Interviewer: What is the target?

Designer: FliW, a flagellar assembly protein from Bacillus. Its partner here is a 92-residue minibinder.

Interviewer: And the site?

Designer: A surface made mostly of loops, with some helix and strand, where aromatic and aliphatic side chains lie among charged ones. All the structures and binding effects we discuss are computed, not measured in a laboratory.

Interviewer: The target sequence is: MMKLVTKYHGKIEIEQSEVIHFPKGIPAFEEEQEFILLQLTDEKIYYILQSVKTPDLGFVVTDPFLFFKDYDFQLDESTVKALDLKSPTDVKILTIVSVRDPFSNSTANLQAPIVINANKNRAKQVVLNVENYHTKHRLFNEIPVGSEG

The starting binder is: SWRERRDRQFAKLSDEELASIGRRPGDGSLSQAELRLYFLLHNPGREFTPESRREFIAALRERVQRVPSEYPPGIYRIYDGDNVYEFEVPKQ

Predicted structure:
């Protein structure tokens, strides 16, 4: 068990096996190589990707496939090799959310997903070269069609 | 607890819950998960209790009344488990 100090979750205890390693950090935060994924609720929709060493550093992340059903991309060979990905079941995808006020204006960065080898707890933020994916995609539709079911 | 959350790290949403997330309109409403996230971000390090949650919902209502132009007109809803808080956003 390790003890962490975090801005949003206070003092917490985690197991070393829960630490996710980013061998090259995250762009603009290359010295931050250890993060923990903190769940808010049992629904597993939103998480805080919390720096192990820096209490004030955390990113709101979400499972983009819950919001963007057509989201799809191929991983380049350098990423597959760097993360030691052996099969599709190794892969977990998260995207950083820019939380806005009101929350309905919040966006996800589909251009730069975080790719995690869930079996080895290694991860990398990957910048995609897909024309339709940008840094700010609204999580919620602006013009709903029909009643909410 | 963090231990309980850690033990459920790979728990899945039901098929019905998963199907509903991507169809939700951007009407300003907060789901239960979003209420908790929003509370956490606005109240760092504070415990999410029935009392603090109720106070936060009241603060959100006051904000909507103060700056209604930032919200779609109509009914703004906050989902808190089985409870639904509703209040009207006036047309600007």
């Amino acid at each position: 068990m390790m003890k962490l100090v975090t801005k949003y979750h206070g003092k917490i205890e985690i197991e070393q096996s829960e630490v996710i390693h980013f061998p090259k950090g995250i762009p603009a935060f290359e010295e931050e190589q250890e993060f923990i994924l903190l769940q808010l609720t049992d629904e597993k929709i939103y998480y805080i990707l919390q720096s192990v060493k820096t209490p004030d550093l955390g990113f709101v992340v979400t499972d983009p496939f819950l919001f963007f059903k057509d989201y799809d991309f191929q991983l380049d060979e350098s990423t597959v090799k760097a993360l030691d990905l052996k099969s599709p079941t190794d892969v977990k995808i998260l995207t950083i959310v820019s939380v806005r006020d009101p929350f309905s204006n919040s966006t996800a960065n589909l251009q730069a997903p975080i790719v995690i080898n869930a079996n080895k707890n290694r991860a990398k933020q990957v910048v995609l070269n897909v024309e339709n994916y940008h840094t700010k995609h609204r999580l919620f539709n602006e013009i709903p069609v029909g009643s909410e079911g | 607890s963090w231990r309980e959350r850690r033990d459920r790290q790979f728990a899945k949403l039901s098929d019905e819950e998963l199907a509903s997330i991507g169809r939700r309109p951007g009407d300003g409403s907060l789901s239960q998960a979003e209420l908790r996230l929003y509370f956490l971000l606005h109240n760092p390090g504070r415990e999410f209790t029935p009392e603090s949650r109720r106070e936060f919902i009241a603060a959100l209502r006051e904000r909507v009344q103060r700056v209604p132009s930032e919200y779609p007109p109509g009914i703004y809803r906050i989902y808190d488990g089985d409870n639904v808080y509703e209040f009207e956003v006036p047309k600007q």

Each step mutates the baseline, meaning the best binder so far. Is R36Y/G45W harmful or helpful?

Designer: Very harmful, the prediction suggests. Binder Arg36, in helix 3, rests against target Thr41, while the binder's loop residue Gly45 forms backbone-to-backbone hydrogen bonds with target Lys7 and Tyr8. The variant cannot be placed reliably on FliW. Tryptophan may not fit where backbones approach so closely, but either mutation could be responsible.

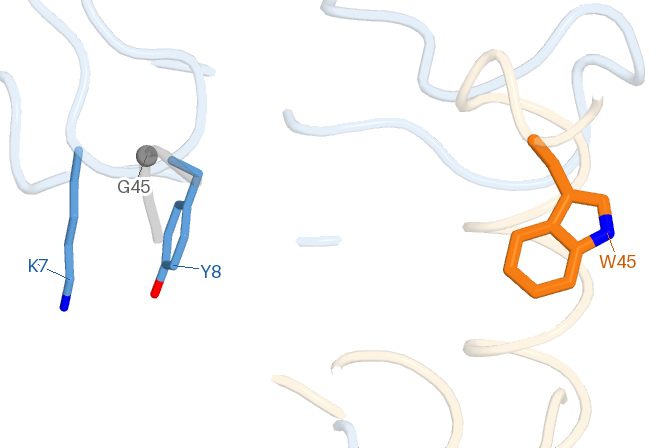
G45W overlaid on the earlier pose, with the old residue gray, the new one orange, and target Lys7 and Tyr8 blue. These views use one predicted model apiece and draw its polar contacts as dashes; only those that persist from model to model count as bonds in the text.

Interviewer: Tell me whether F10M/L18M/G45R affects binding.

Designer: It seems to: predicted binding weakens sharply, so the starting design stays. Binder Phe10 has no lasting contact there, and Leu18 touches target Leu66. Again no reliable pose emerges. Both variants lose Gly45, which casts suspicion on that change without isolating it.

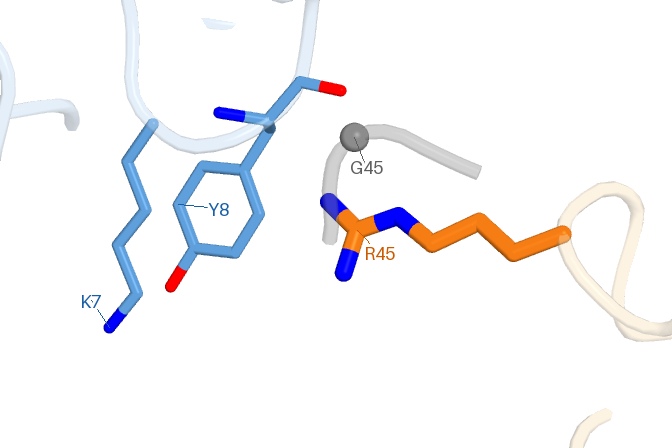
G45R overlaid on the earlier pose, beside target Lys7 and Tyr8.

Interviewer: What is your verdict on R5Y: a help, a hindrance, or neither?

Designer: A predicted help, and it becomes the baseline. Arg5, in binder helix 1, has no steady partner. Tyrosine lies against target Phe65, Lys92 and Ile93 and hydrogen-bonds to the Ile93 backbone. The pose shifts, and binder Trp2 gains target Phe65, Asp72 and a hydrogen bond to the Phe73 backbone. A ring with a polar tip seems to suit this mix of hydrophobic surface and accessible backbone.

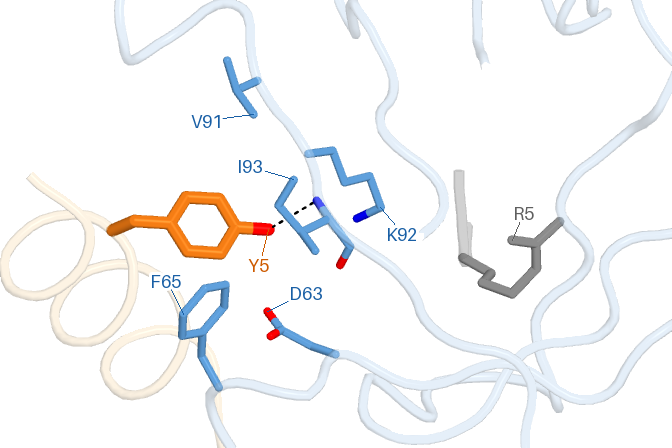
R5Y near target Asp63, Phe65, Val91, Lys92 and Ile93, with the old binder overlaid on the new pose.

Interviewer: Is the F10L/H42R/E70K variant predicted to be the better binder?

Designer: Yes, predicted better, and all three mutations carry forward. Binder Leu10 touches target Leu66, as Phe10 does in the baseline. Binder His42 has no steady contact and Glu70 only grazes target Pro102, whereas Arg42 and Lys70 both form salt bridges with target Asp101. Complementing that negative charge is a plausible explanation, though no mutation is tested alone.

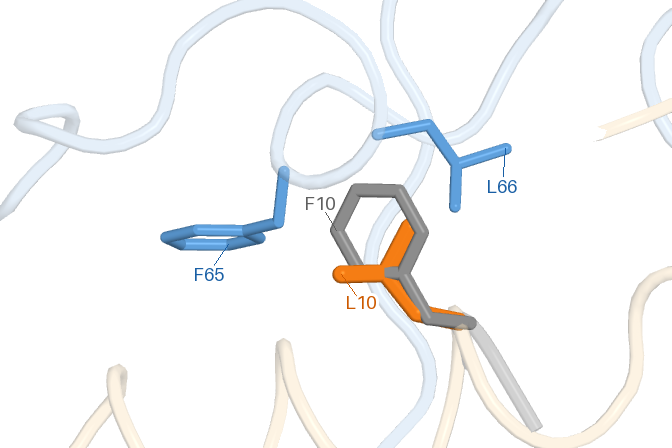
F10L beside target Phe65 and Leu66.

Interviewer: If K12Y/P25V goes into the binder, is the complex more or less stable?

Designer: Much less stable, as modelled. Binder Pro25 nestles against the target loop from Phe140 to Ile143, while valine only skims that area. Binder Tyr12 also loses lysine's faint contact with target Lys44. Proline's rigid ring may hold the binder loop in a matching shape.

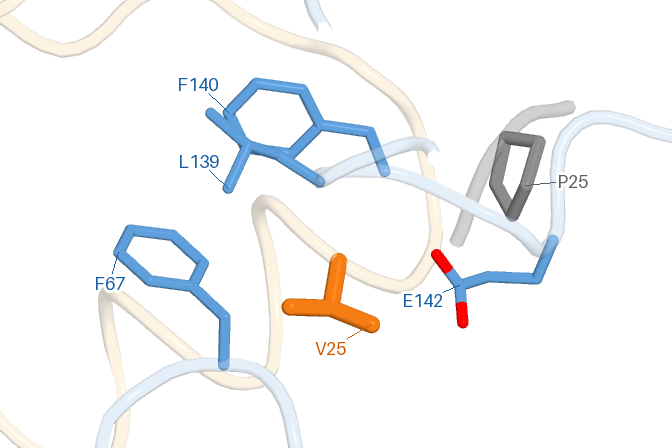
P25V near target Phe67, Leu139, Phe140 and Glu142, with the old binder overlaid on the new pose.

Interviewer: Does R6D/E34M disrupt association with the target?

Designer: Yes, predicted association is badly disrupted. Binder Arg6 touches target Phe65 and Lys69 and hydrogen-bonds to the Phe65 backbone; the short, negative aspartate keeps none of this. The pose shifts, and binder Trp2 loses its hold on target Phe65, Asp72 and Phe73. Binder Met34 adds target Tyr46 and Phe140 to glutamate's Phe103 contact, apparently without making up for those losses.

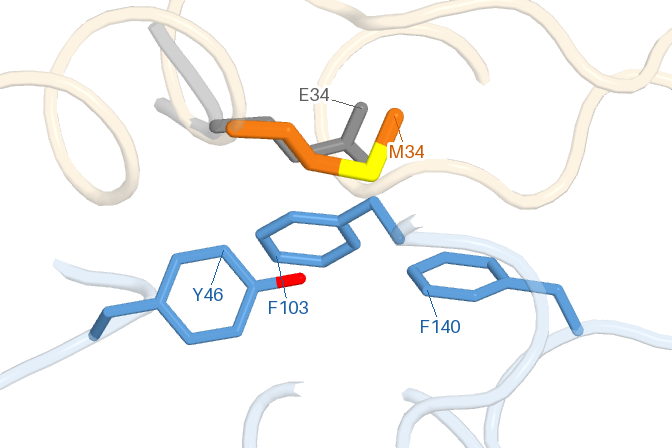
E34M among target Tyr46, Phe103 and Phe140.

Interviewer: Is Y5M/K12Q harmful or helpful?

Designer: Very harmful, by the prediction. Binder Met5 reaches only target Val91, giving up tyrosine's packing and its hydrogen bonds to target Asp63 and Ile93. Nearby binder Arg6 and Gln9 lose hydrogen bonds too. Gln12 loses just a glancing contact with target Lys44, so I suspect mainly the missing tyrosine.

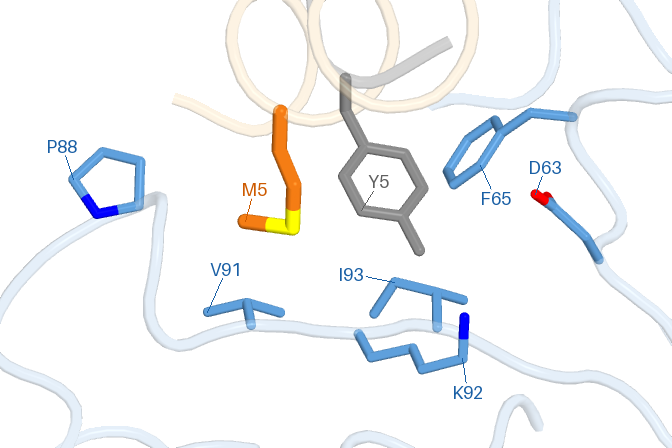
Y5M with target Asp63, Phe65, Pro88, Val91, Lys92 and Ile93.

Interviewer: Tell me whether R6K/P25D/L40F affects binding.

Designer: It seems to: computed binding weakens greatly. Binder Lys6 still touches target Phe65 but lacks arginine's hydrogen bond, and Asp25 hardly reaches the loop that proline covers. Binder Leu40 fits among target Tyr8, His9, Leu40 and Ile48, while phenylalanine keeps only the target's Leu40. With three sites eroded, the blame cannot be assigned.

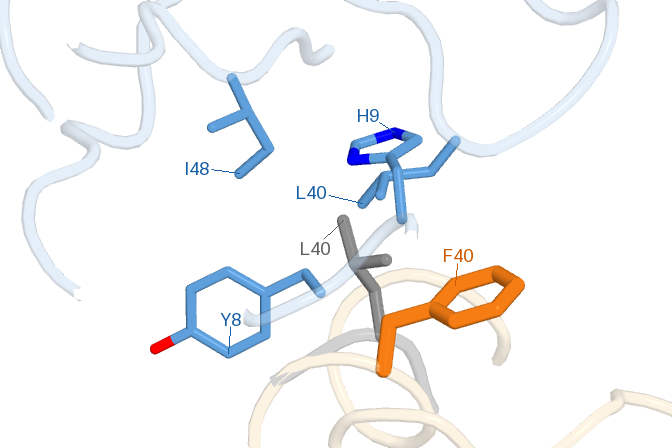
Binder L40F with target Tyr8, His9, Leu40 and Ile48.

Interviewer: Your verdict on I21H/L37F: a help, a hindrance, or neither?

Designer: A large predicted hindrance, which the local contacts don't explain. Binder His21 retains target Ile45, Leu66 and Phe67 and adds a hydrogen bond to the Leu66 backbone. Binder Phe37 retains target Tyr46, Val60 and Phe103 and adds Leu40 and Thr41. Some contacts elsewhere disappear, and burying a polar histidine or fitting a larger ring may be costly.

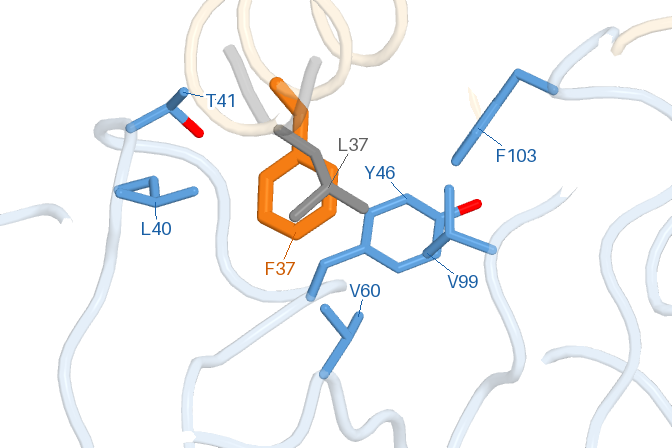
L37F with target Leu40, Thr41, Tyr46, Val60, Val99 and Phe103.

Interviewer: Is the R24Y/L40I variant predicted to be the better binder?

Designer: No, predicted comparable, so the baseline stands. Binder Arg24 only brushes target Glu142, and tyrosine finds no steady partner. Binder Ile40 loses target Ile48 but keeps Tyr8, His9 and Leu40, suggesting that a similarly sized aliphatic side chain is tolerated.

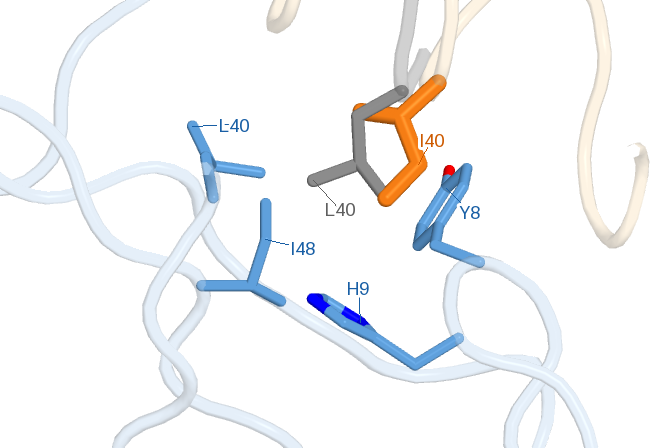
Binder L40I with target Tyr8, His9, Leu40 and Ile48.

Interviewer: With E17L/A33D, is the complex more or less stable?

Designer: Far less stable in the prediction, with a different pose. Binder Leu17 removes a negative charge near target Glu43, but also loses glutamate's contact with Ile45. Binder Ala33 sits against target Tyr46, whereas aspartate merely grazes Tyr8. A charge may be unwelcome in that close fit, though the two effects aren't separated.

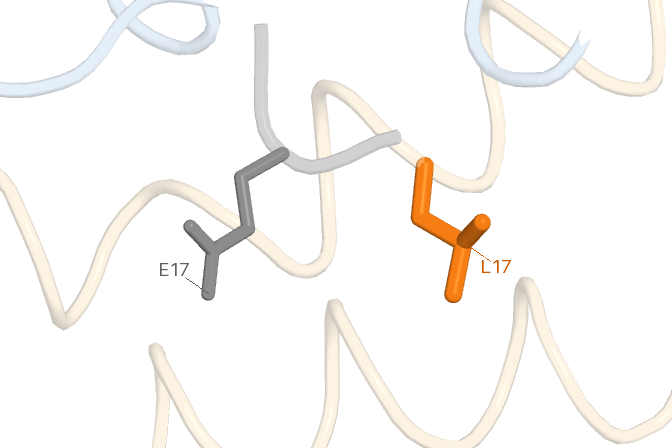
E17L with the old binder overlaid on the new pose, and no target residue close enough to draw.

Interviewer: Does Y38L/R63H disrupt association?

Designer: No, predicted association is promoted, and both mutations join the baseline. Binder Tyr38 touches target Val99 and Phe103 and hydrogen-bonds to the Arg100 and Phe103 backbones; leucine makes only faint contact. Binder His63 replaces a salt bridge to target Asp101 with a hydrogen bond, and binder Arg42 loses its bridge too. The benefit may arise elsewhere: binder Pro25 and Glu34 gain hydrogen bonds to target Ser104 and Tyr46 respectively, and binder Ala33 reaches target Ile45.

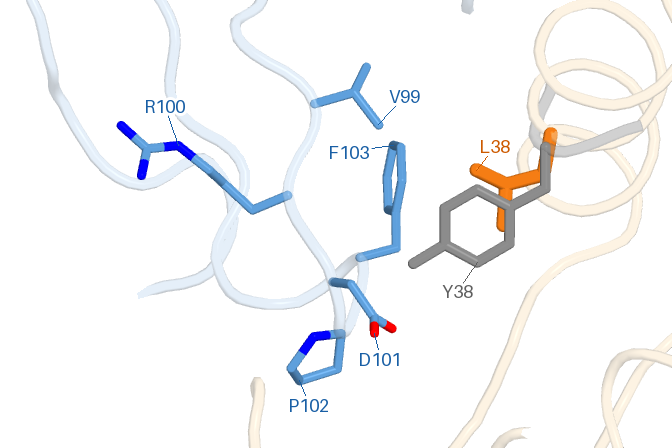
Y38L beside the target stretch from Val99 to Phe103.

Interviewer: Is Y5D harmful or helpful?

Designer: Severely harmful, as computed. Binder Asp5 scarcely reaches target Thr89, abandoning tyrosine's contacts with Phe65, Lys92 and Ile93. The pose shifts, and binder Trp2 and Arg6 lose their hydrogen bonds to the target backbone. As a single mutation, this supports Tyr5 being an anchor for helix 1.

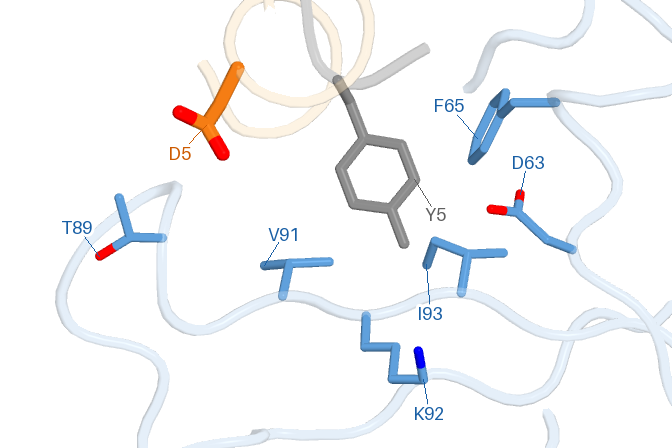
Y5D with target Asp63, Phe65, Thr89, Val91, Lys92 and Ile93.

Interviewer: Tell me whether P25A/L40R/K70E affects binding.

Designer: It seems to: predicted binding weakens. Binder Ala25 loses proline's close packing and the backbone hydrogen bond to target Ser104. Binder Glu70 forfeits the salt bridge to target Asp101. Binder Arg40 trades target His9 and Ile48 for Leu40 and a hydrogen bond to the Tyr8 backbone. Any of these could contribute.

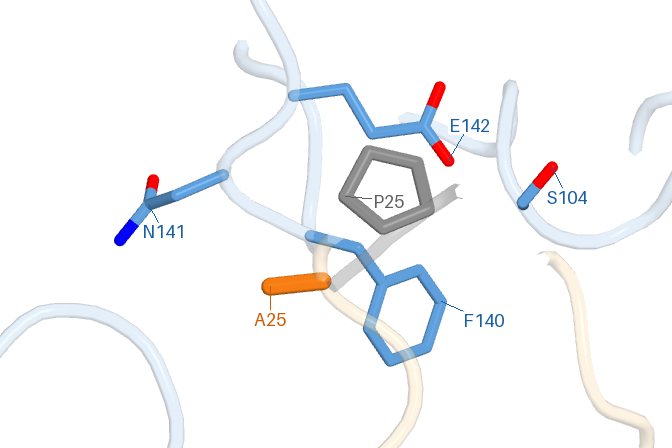
P25A with target Ser104, Phe140, Asn141 and Glu142.

Interviewer: And your verdict on I21S/R24N: a help, a hindrance, or neither?

Designer: A major predicted hindrance, so neither is kept. Binder Ile21 covers target Ile45, Leu66 and Phe67, while the small, polar serine makes no steady contact. Binder position 24 stays peripheral as asparagine, so lost hydrophobic packing is the likelier cause.

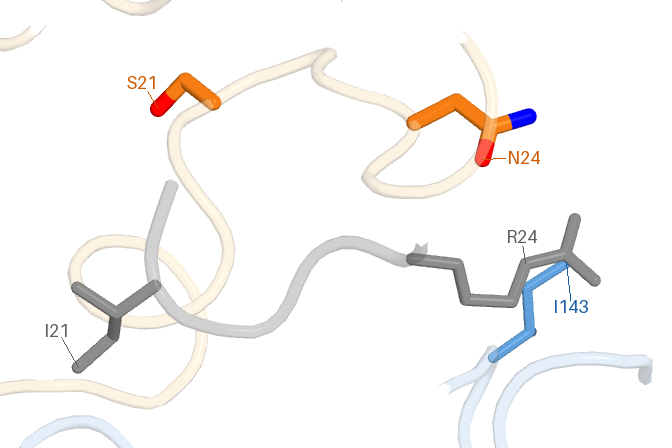
I21S/R24N near target Ile143, with the old binder overlaid on the new pose.

Interviewer: Which design comes out best overall?

Designer: The one carrying R5Y/F10L/Y38L/H42R/R63H/E70K. It is predicted to bind far better than the start, with a confidently modelled interface.

Its sequence is: SWREYRDRQLAKLSDEELASIGRRPGDGSLSQAELRLLFLLRNPGREFTPESRREFIAALREHVQRVPSKYPPGIYRIYDGDNVYEFEVPKQ

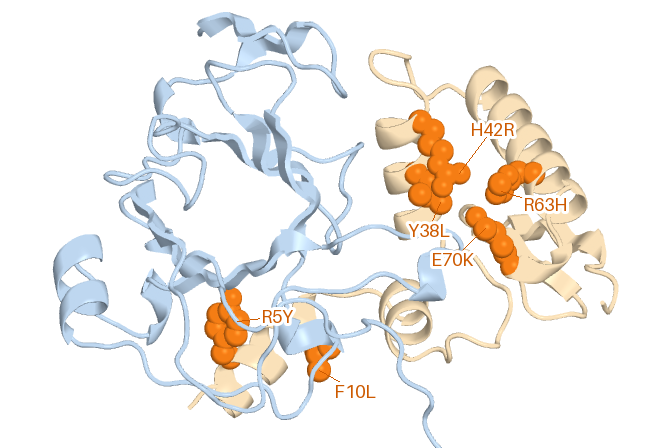
The final complex, with the target pale blue, the binder pale orange, and side chains that differ from the start as orange spheres.

Interviewer: So what does FliW want from a binder?

Designer: The predictions most clearly favor tyrosine at binder position 5, flanked by Trp2 and Arg6. All three pack around target Phe65 and hydrogen-bond to the target backbone.

The other preferences are inferred from contacts and combined mutations. They favor aliphatic side chains in the binder: Ile21 against target Ile45, Leu66 and Phe67, Leu37 and a small Ala33 against target Tyr46, and leucine or isoleucine at 40 against target Tyr8 and His9. In the binder's loops, they favor Gly45 for backbone pairing and Pro25 against target Phe140 and its neighbors. Around target Asp101, they favor positive or hydrogen-bonding partners such as binder Lys70 and His63.

The predictions argue against aspartate at binder positions 5, 6, 25 or 33, polar residues at 21, and bulk at 45. Aromatic rings at 37 or 40 also appear only in much poorer variants, even when the ring adds contacts.